# Tuning a nanobody against a PadR-family regulator

The target is a bacterial transcription regulator PadR N-terminal domain-containing protein.

Target sequence: MLPIERLQKSNTIENLWIYILALLKKRKIYAWEIPAVIEQELGFKPGKITPYRVLYRLEKVGFVKSEIKERRRIYQITEKGQKELKKAKKFYQVVIKWLEN

Starting nanobody, numbered sequentially along the chain: QVQLVESGGGSVQAGGSLRLSCAASGKPSSLIEYGWFRQAPGKEREGVAALLIKDEFTYYADSVKGRFTVSLDNAKNTVYLQMNSLKPEDTALYYCAAVDDPGDGDFSESDYDYWGQGTQVTVSA

Modelled complex:
């Protein structure tokens, strides 16, 4: 595996919470839709169970919330989640700055 | 702490059906996910199915998809594995597993903290 491929994997597939928060900031999304939305809008295929495990963890810590609508669970980002996403974006800006010297 | 006890194993001819049960006791309300695993003689233990309790979302290995169904009776803290159209290749010791914090990876036996002792399923040609 080339170093750039490892970087891409660790920042997408293995760090999915950032992208789930970003997608949920745009609109509410049903749990069953999440894997397809990730692939369509972000261009990488998530793990088979990982998006759901991440959703449940994000809800447990208060970054997203869910409700039953039309017999399906729909998710939305919270204010706490939006603040956490801002921190993540700021961190990536700092990392880019380190690389630019 | 959680204890898991499997039952329902047995012998059946190819094409037959079996239903495995896994009863959870102790503190089963803390559980987030159940998994079913199997180990054939001389092979590594492999994942068969998972159920995420909150929405009863299910996942199946490709080898069993369409033939096996996992379900939960949350009032009884019992998870089931309905096995239809059984094949000789399904012969294995079947384990129930559970966890209260599976992490954020994908389906792996290392994610599960609680394990039953297994129930034997034998499918004859």
């Amino acid at each position: 595996m080339l170093p750039i491929e490892r970087l891409q994997k660790s920042n997408t597939i293995e760090n999915l919470w950032i992208y789930i928060l970003a997608l949920l900031k745009k609109r509410k999304i049903y749990a069953w839709e999440i894997p397809a939305v990730i692939e369509q809008e972000l261009g990488f295929k998530p793990g088979k169970i990982t998006p759901y495990r991440v959703l449940y963890r994000l809800e447990k810590v208060g970054f997203v919330k869910s409700e039953i609508k039309e017999r399906r669970r729909i998710y939305q980002i919270t204010e706490k989640g939006q603040k956490e996403l801002k921190k993540a974006k700021k961190f990536y800006q700092v990392v880019i700055k380190w690389l630019e010297n | 702490q959680v204890q898991l006890v499997e039952s329902g194993g047995g012998s059946v001819q190819a094409g037959g059906s079996l239903r495995l049960s896994c009863a959870a006791s102790g503190k089963p309300s803390s559980l987030i996910e159940y998994g079913w695993f199997r180990q054939a003689p001389g092979k590594e233990r492999e994942g068969v199915a998972a159920l995420l309790i909150k929405d009863e979302f299910t996942y199946y290995a490709d080898s069993v998809k369409g033939r096996f169904t996992v379900s939960l009776d949350n009032a009884k803290n019992t998870v089931y594995l309905q096995m239809n159209s059984l094949k000789p290749e399904d012969t294995a010791l079947y384990y129930c597993a559970a966890v209260d914090d599976p992490g954020d990876g994908d389906f792996s036996e290392s994610d599960y903290d609680y394990w039953g002792q297994g129930t034997q399923v034998t499918v004859s040609a």

All structures and mutation effects here are computed predictions, not measurements.

## Round 1: E33F/A50T

Problem: What happens when the binder's Glu33 in CDR1 becomes aromatic and Ala50 in CDR2 grows?

Solution: E33F/A50T ranks lower, so the starting design remains the parent sequence. Phe33 lies against target Ile49, Tyr52, Arg53 and Tyr56, and Thr50 meets Ile49. However, Glu33's salt bridge to Arg53 disappears and the pose shifts, which may outweigh the added packing.

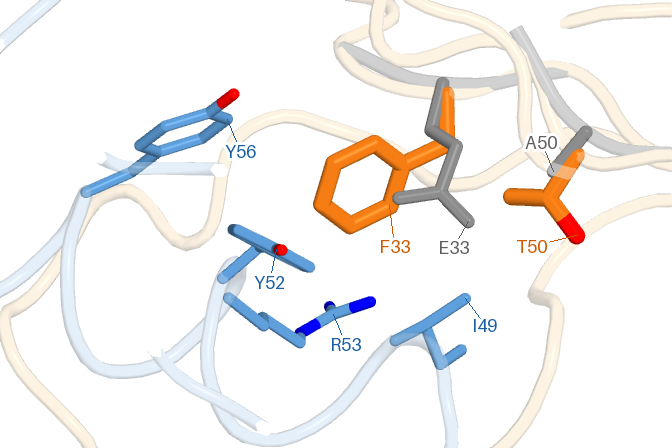
E33F/A50T near target Ile49, Tyr52, Arg53 and Tyr56, with the old binder overlaid on the new pose, old side chains gray, new ones orange and target residues blue. The close-ups each come from a single predicted structure, whose polar contacts are dashed; the text goes by what most predictions agree on, which may be fewer bonds.

## Round 2: D111Y

Problem: Can tyrosine replace Asp111 in the binder's CDR3?

Solution: D111Y is predicted to be very harmful and is dropped. Asp111 forms a salt bridge with target Arg53, which neutral, bulky tyrosine cannot reproduce. That loss is a plausible cause, though the variant has no reliable pose.

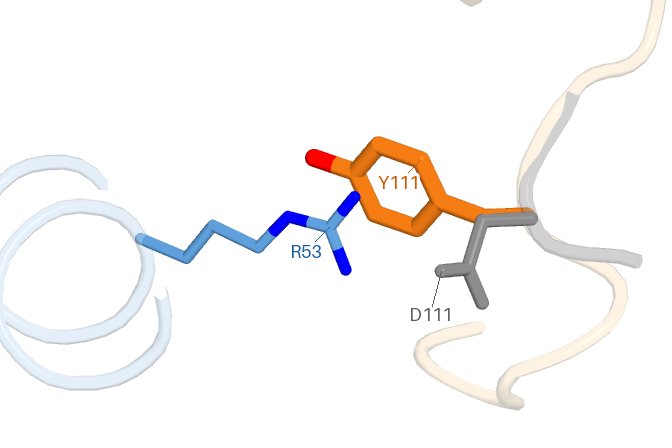
D111Y overlaid on the earlier pose beside target Arg53.

## Round 3: P28T/F57Y

Problem: How does the binder respond to threonine at CDR1 position 28 and tyrosine at CDR2 position 57?

Solution: P28T/F57Y ranks about the same and is not kept. Neither residue at 28 touches the target consistently, and either ring at 57 rests on target Tyr52. A new salt bridge from binder Asp62 to target Lys48 brings no evident net gain.

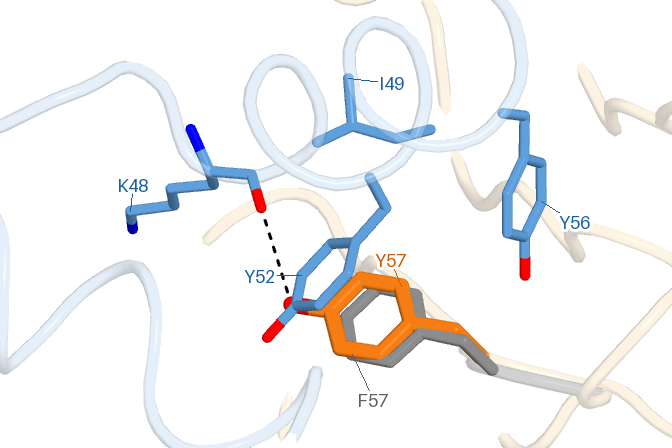
F57Y among target Lys48, Ile49, Tyr52 and Tyr56.

## Round 4: F107H

Problem: Does a smaller, more polar ring suit CDR3 position 107?

Solution: Computed binding drops sharply with F107H, so Phe107 stays. It only grazes target Ile49 and Arg53, yet the variant cannot be placed with confidence. Contacts do not explain this; perhaps phenylalanine supports the loop's shape.

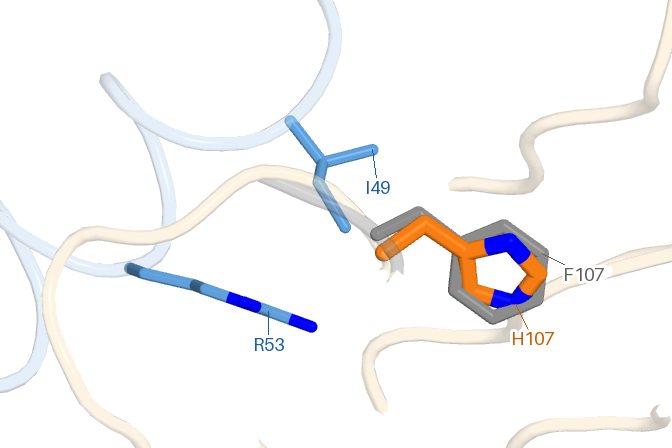
F107H near target Ile49 and Arg53.

## Round 5: L52V/P102L

Problem: What follows from shortening Leu52 in CDR2 while replacing Pro102 in CDR3 with leucine?

Solution: The modelled interface deteriorates, and L52V/P102L is discarded. Val52 keeps target Tyr52 but loses Ile49 and Tyr56, while Leu102 reaches Tyr56 and Arg57 as well as Arg53. Either thinner CDR2 packing or the loss of proline's rigidity could be responsible.

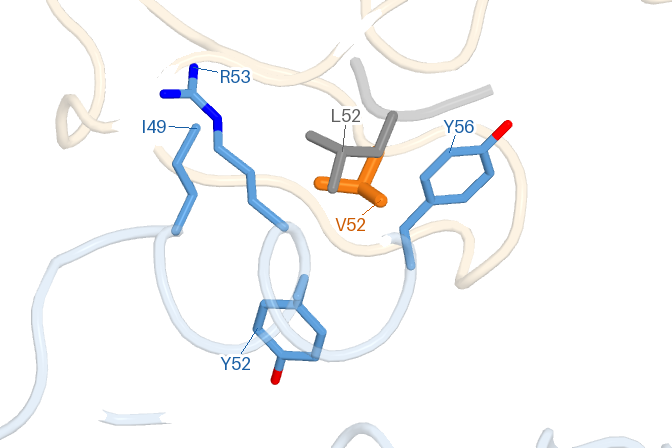
L52V with target Ile49, Tyr52, Arg53 and Tyr56.

## Round 6: L52F/D101F

Problem: How do phenylalanines fare at CDR2 position 52 and CDR3 position 101?

Solution: L52F/D101F is predicted to destabilize the complex and is set aside. Phe52 trades target Tyr56 for Arg53, and Phe101 gives up a salt bridge to target Arg57 without finding a steady partner. Their effects cannot be separated.

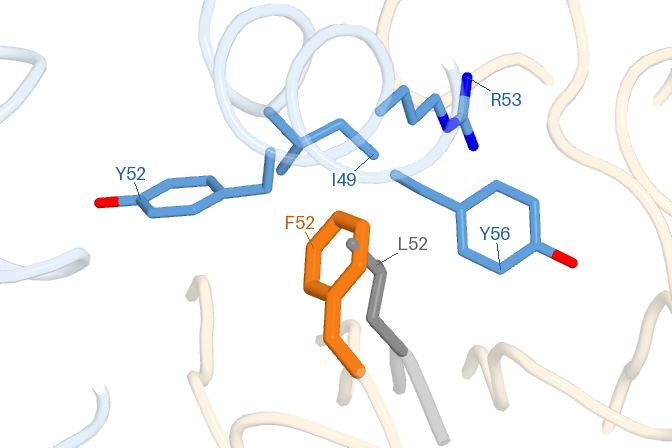
L52F with target Ile49, Tyr52, Arg53 and Tyr56.

## Round 7: K54W

Problem: What happens when Lys54 in CDR2 becomes tryptophan?

Solution: K54W ranks higher and becomes the parent sequence. Lysine pairs with target Glu59 but sits near the positive Arg73. Tryptophan lies against Tyr56, Glu59 and Arg73 and hydrogen bonds to Glu59. It probably helps by removing repulsion while keeping a polar link.

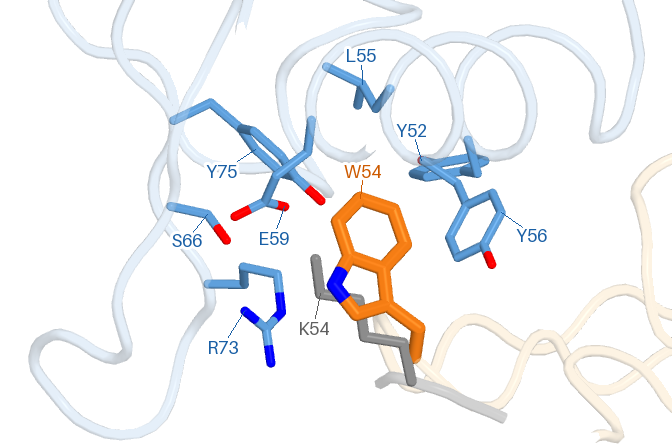
K54W amid target residues including Tyr56, Glu59 and Arg73.

## Round 8: D55Q

Problem: Does a longer, neutral side chain suit CDR2 position 55?

Solution: The modelled interface improves, and D55Q is carried forward. In the parent sequence, Asp55 simply touches target Tyr52. Glutamine adds a hydrogen bond to that residue's backbone and contact with target Tyr56, suggesting that its reach and amide group both fit here.

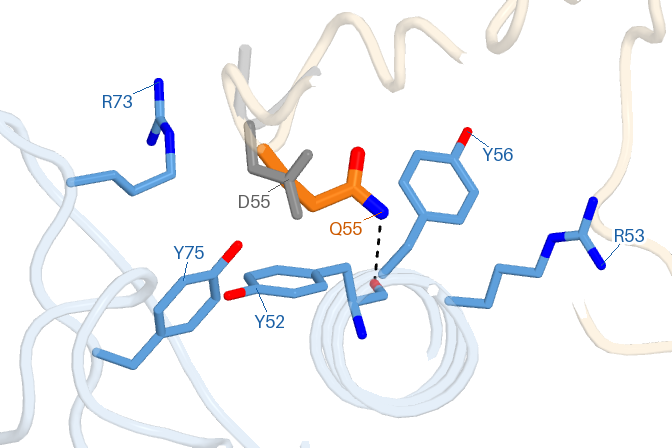
D55Q near target residues including Tyr52 and Tyr56.

## Round 9: P102R

Problem: Can arginine replace Pro102 in CDR3?

Solution: P102R ranks far lower and is rejected. Proline nestles against target Arg53, Tyr56 and Arg57, with a backbone hydrogen bond to Arg57. The variant's placement is uncertain, but arginine would bring positive charge to a positive patch and might loosen the loop.

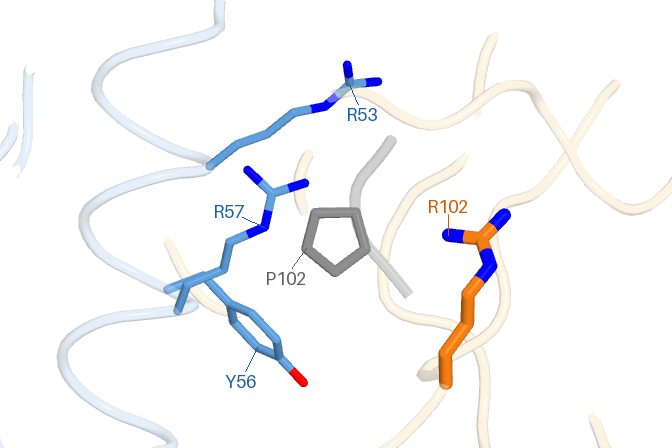
P102R overlaid on the earlier pose with target Arg53, Tyr56 and Arg57.

## Round 10: E56R

Problem: What does reversing the charge at CDR2 position 56 do?

Solution: Computed binding goes up, and E56R joins the parent sequence. Glutamate only brushes target Ile68 and Arg73. Arginine lies along Ile68 and hydrogen bonds to the Arg71 backbone, while binder Phe57 gains target Trp32. These additions apparently outweigh the like charge of nearby Arg73.

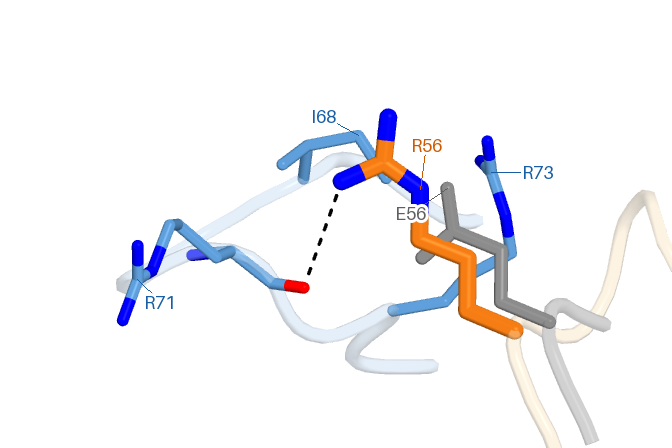
E56R with target Ile68, Arg71 and Arg73.

## Round 11: P102L/F107W

Problem: How does CDR3 respond to larger hydrophobic residues at 102 and 107?

Solution: P102L/F107W is predicted to destabilize the complex severely and is dropped. In the parent sequence, Pro102 fits against the target helix and Phe107 against target Ile49. No dependable pose emerges for the variant, and either mutation could be disturbing the loop.

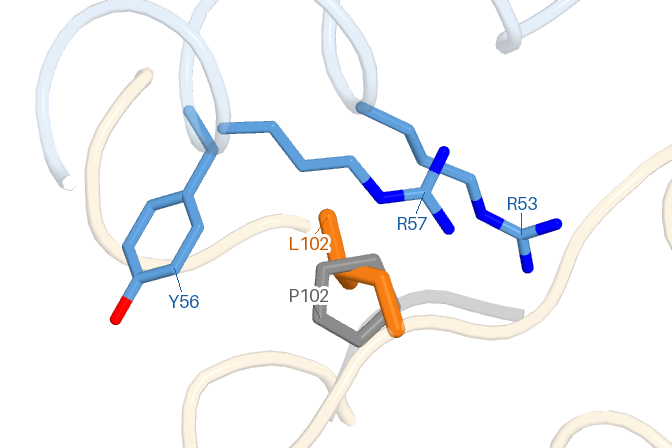
P102L near target Arg53, Tyr56 and Arg57.

## Round 12: F57I/D101E

Problem: What follows from isoleucine at CDR2 position 57 and a longer acid at CDR3 position 101?

Solution: F57I/D101E is predicted to be helpful, and both mutations are kept. Ile57 retains target Trp32 and Tyr52 and adds Ala31. Glu101 loses aspartate's salt bridge to target Lys60 and makes no lasting contact. A better fit of the branched side chain is plausible, but neither mutation is tested alone.

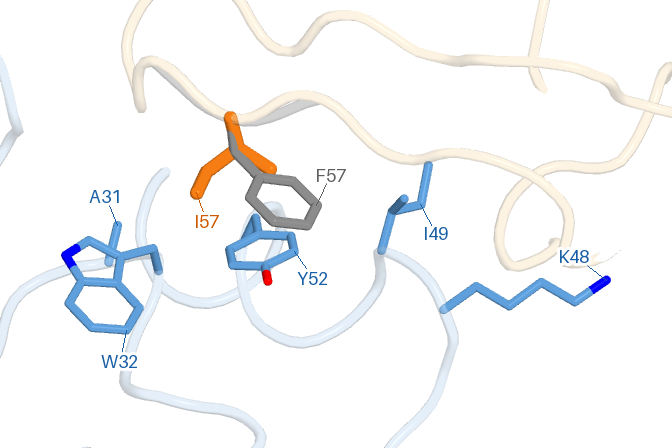
F57I near target residues including Ala31, Trp32 and Tyr52.

## Round 13: P102Q

Problem: Does uncharged glutamine suit CDR3 position 102?

Solution: With P102Q the modelled interface deteriorates greatly, so proline stays. Its fit against target Arg53, Tyr56 and Arg57 gives way to an unresolved pose. Since glutamine is neutral, proline's shape or rigidity probably matters beyond any charge effect.

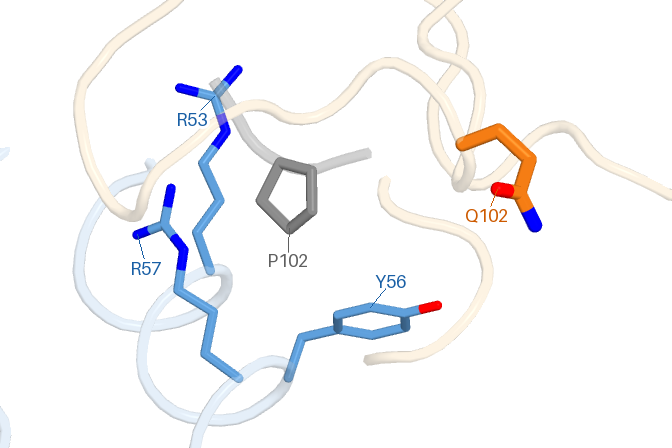
P102Q overlaid on the earlier pose with target Arg53, Tyr56 and Arg57.

## Round 14: D106Y/Y112W

Problem: What happens when CDR3 gains aromatic bulk at 106 and 112?

Solution: Computed binding falls steeply, and D106Y/Y112W is discarded. Asp106 hydrogen bonds to the backbone of target Lys48, Ile49 and Thr50 and to the Thr50 side chain, whereas Tyr112 only skims the target. Losing that network is the likelier cause, though the mutations are paired and the new pose is unreliable.

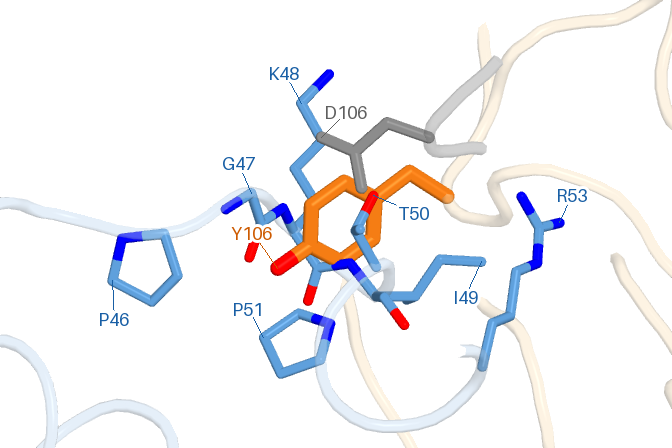
D106Y overlaid on the earlier pose beside target Pro46 through Pro51 and Arg53.

## Round 15: L52I/D106E

Problem: How do conservative swaps fare at CDR2 position 52 and CDR3 position 106?

Solution: L52I/D106E ranks much lower and is not adopted. Ile52 keeps leucine's partners. Glu106 retains most hydrogen bonds but loses the one to target Thr50's backbone, along with packing against Lys48, and CDR2 contacts rearrange. The longer acid may fit poorly, although these modest changes do not fully explain the drop.

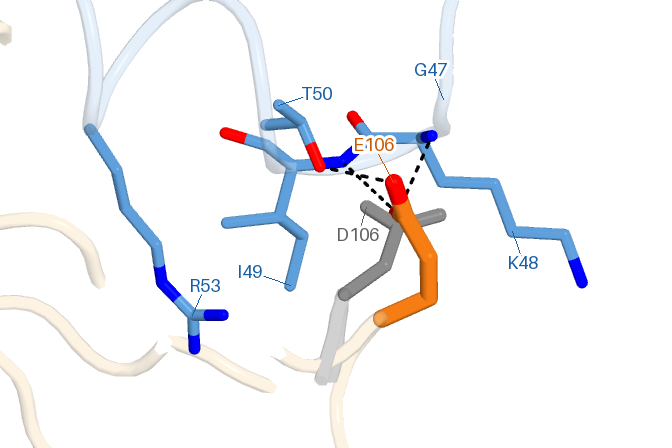
D106E beside target Gly47 through Thr50 and Arg53.

## Round 16: D104Q

Problem: What does removing the charge at CDR3 position 104 do?

Solution: D104Q is predicted to be harmless but no better, so Asp104 stays. Its salt bridge to target Arg57 vanishes in the variant, as does binder Pro102's hydrogen bond to that residue. Those links appear dispensable here.

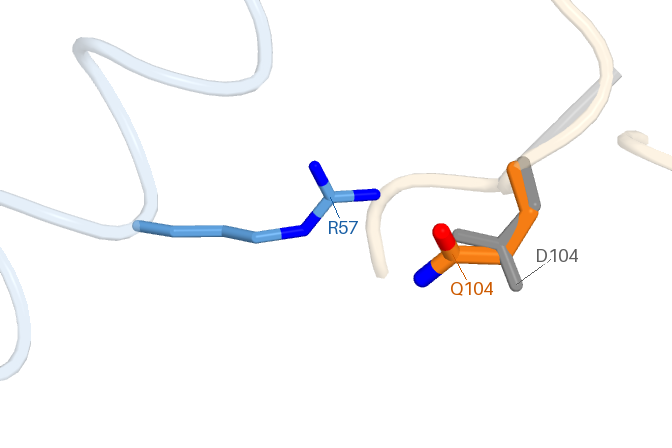
D104Q beside target Arg57.

## Round 17: Y59H

Problem: Can histidine replace Tyr59 in CDR2?

Solution: Y59H leaves computed binding essentially unchanged, and the parent sequence stands. Both rings rest against target Lys48 and Ile49, suggesting that either covers this patch adequately.

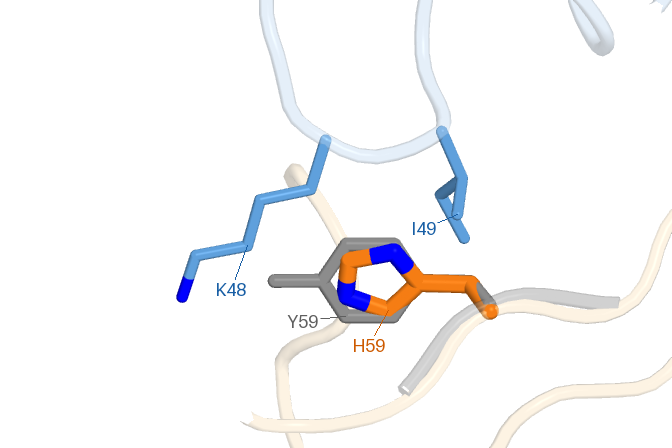
Y59H with target Lys48 and Ile49.

## K54W/D55Q/E56R/F57I/D101E

The best design carries these mutations, ranks far above the start and has a confidently predicted interface.

Final sequence: QVQLVESGGGSVQAGGSLRLSCAASGKPSSLIEYGWFRQAPGKEREGVAALLIWQRITYYADSVKGRFTVSLDNAKNTVYLQMNSLKPEDTALYYCAAVDEPGDGDFSESDYDYWGQGTQVTVSA

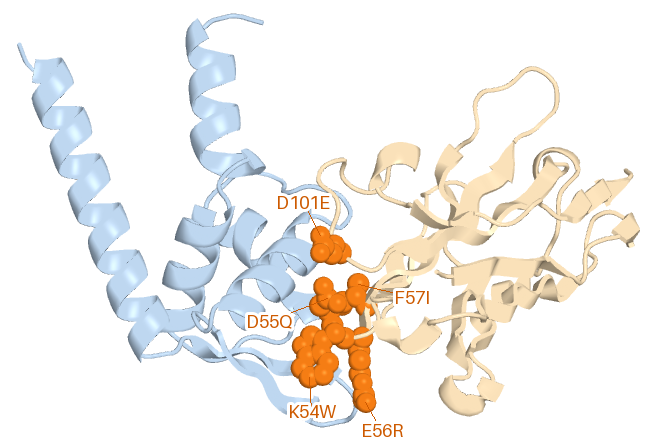
The final complex, with the target pale blue, the binder pale orange and the mutated side chains as orange spheres.

## What this target wants

The predictions favor preserving the binder's CDR3 core: proline at 102 against the target helix, a short acid at 106 for the backbone of target Lys48 to Thr50, and phenylalanine at 107. They also favor acids facing target Arg53, namely binder Asp111 and probably Glu33.

The predicted gains center on CDR2. Favored choices are tryptophan at 54 against target Tyr56, Glu59 and Arg73, a neutral amide at 55 for the Tyr52 backbone, and arginine at 56 reaching Ile68 and Arg71. A branched hydrophobe probably suits binder position 57, and leucine remains the safest choice at 52.

Binder positions 28, 59 and 104 tolerate the substitutions tried. The predictions argue against replacing Pro102 or Phe107, altering Asp106, or trading the acids around target Arg53 for aromatic bulk.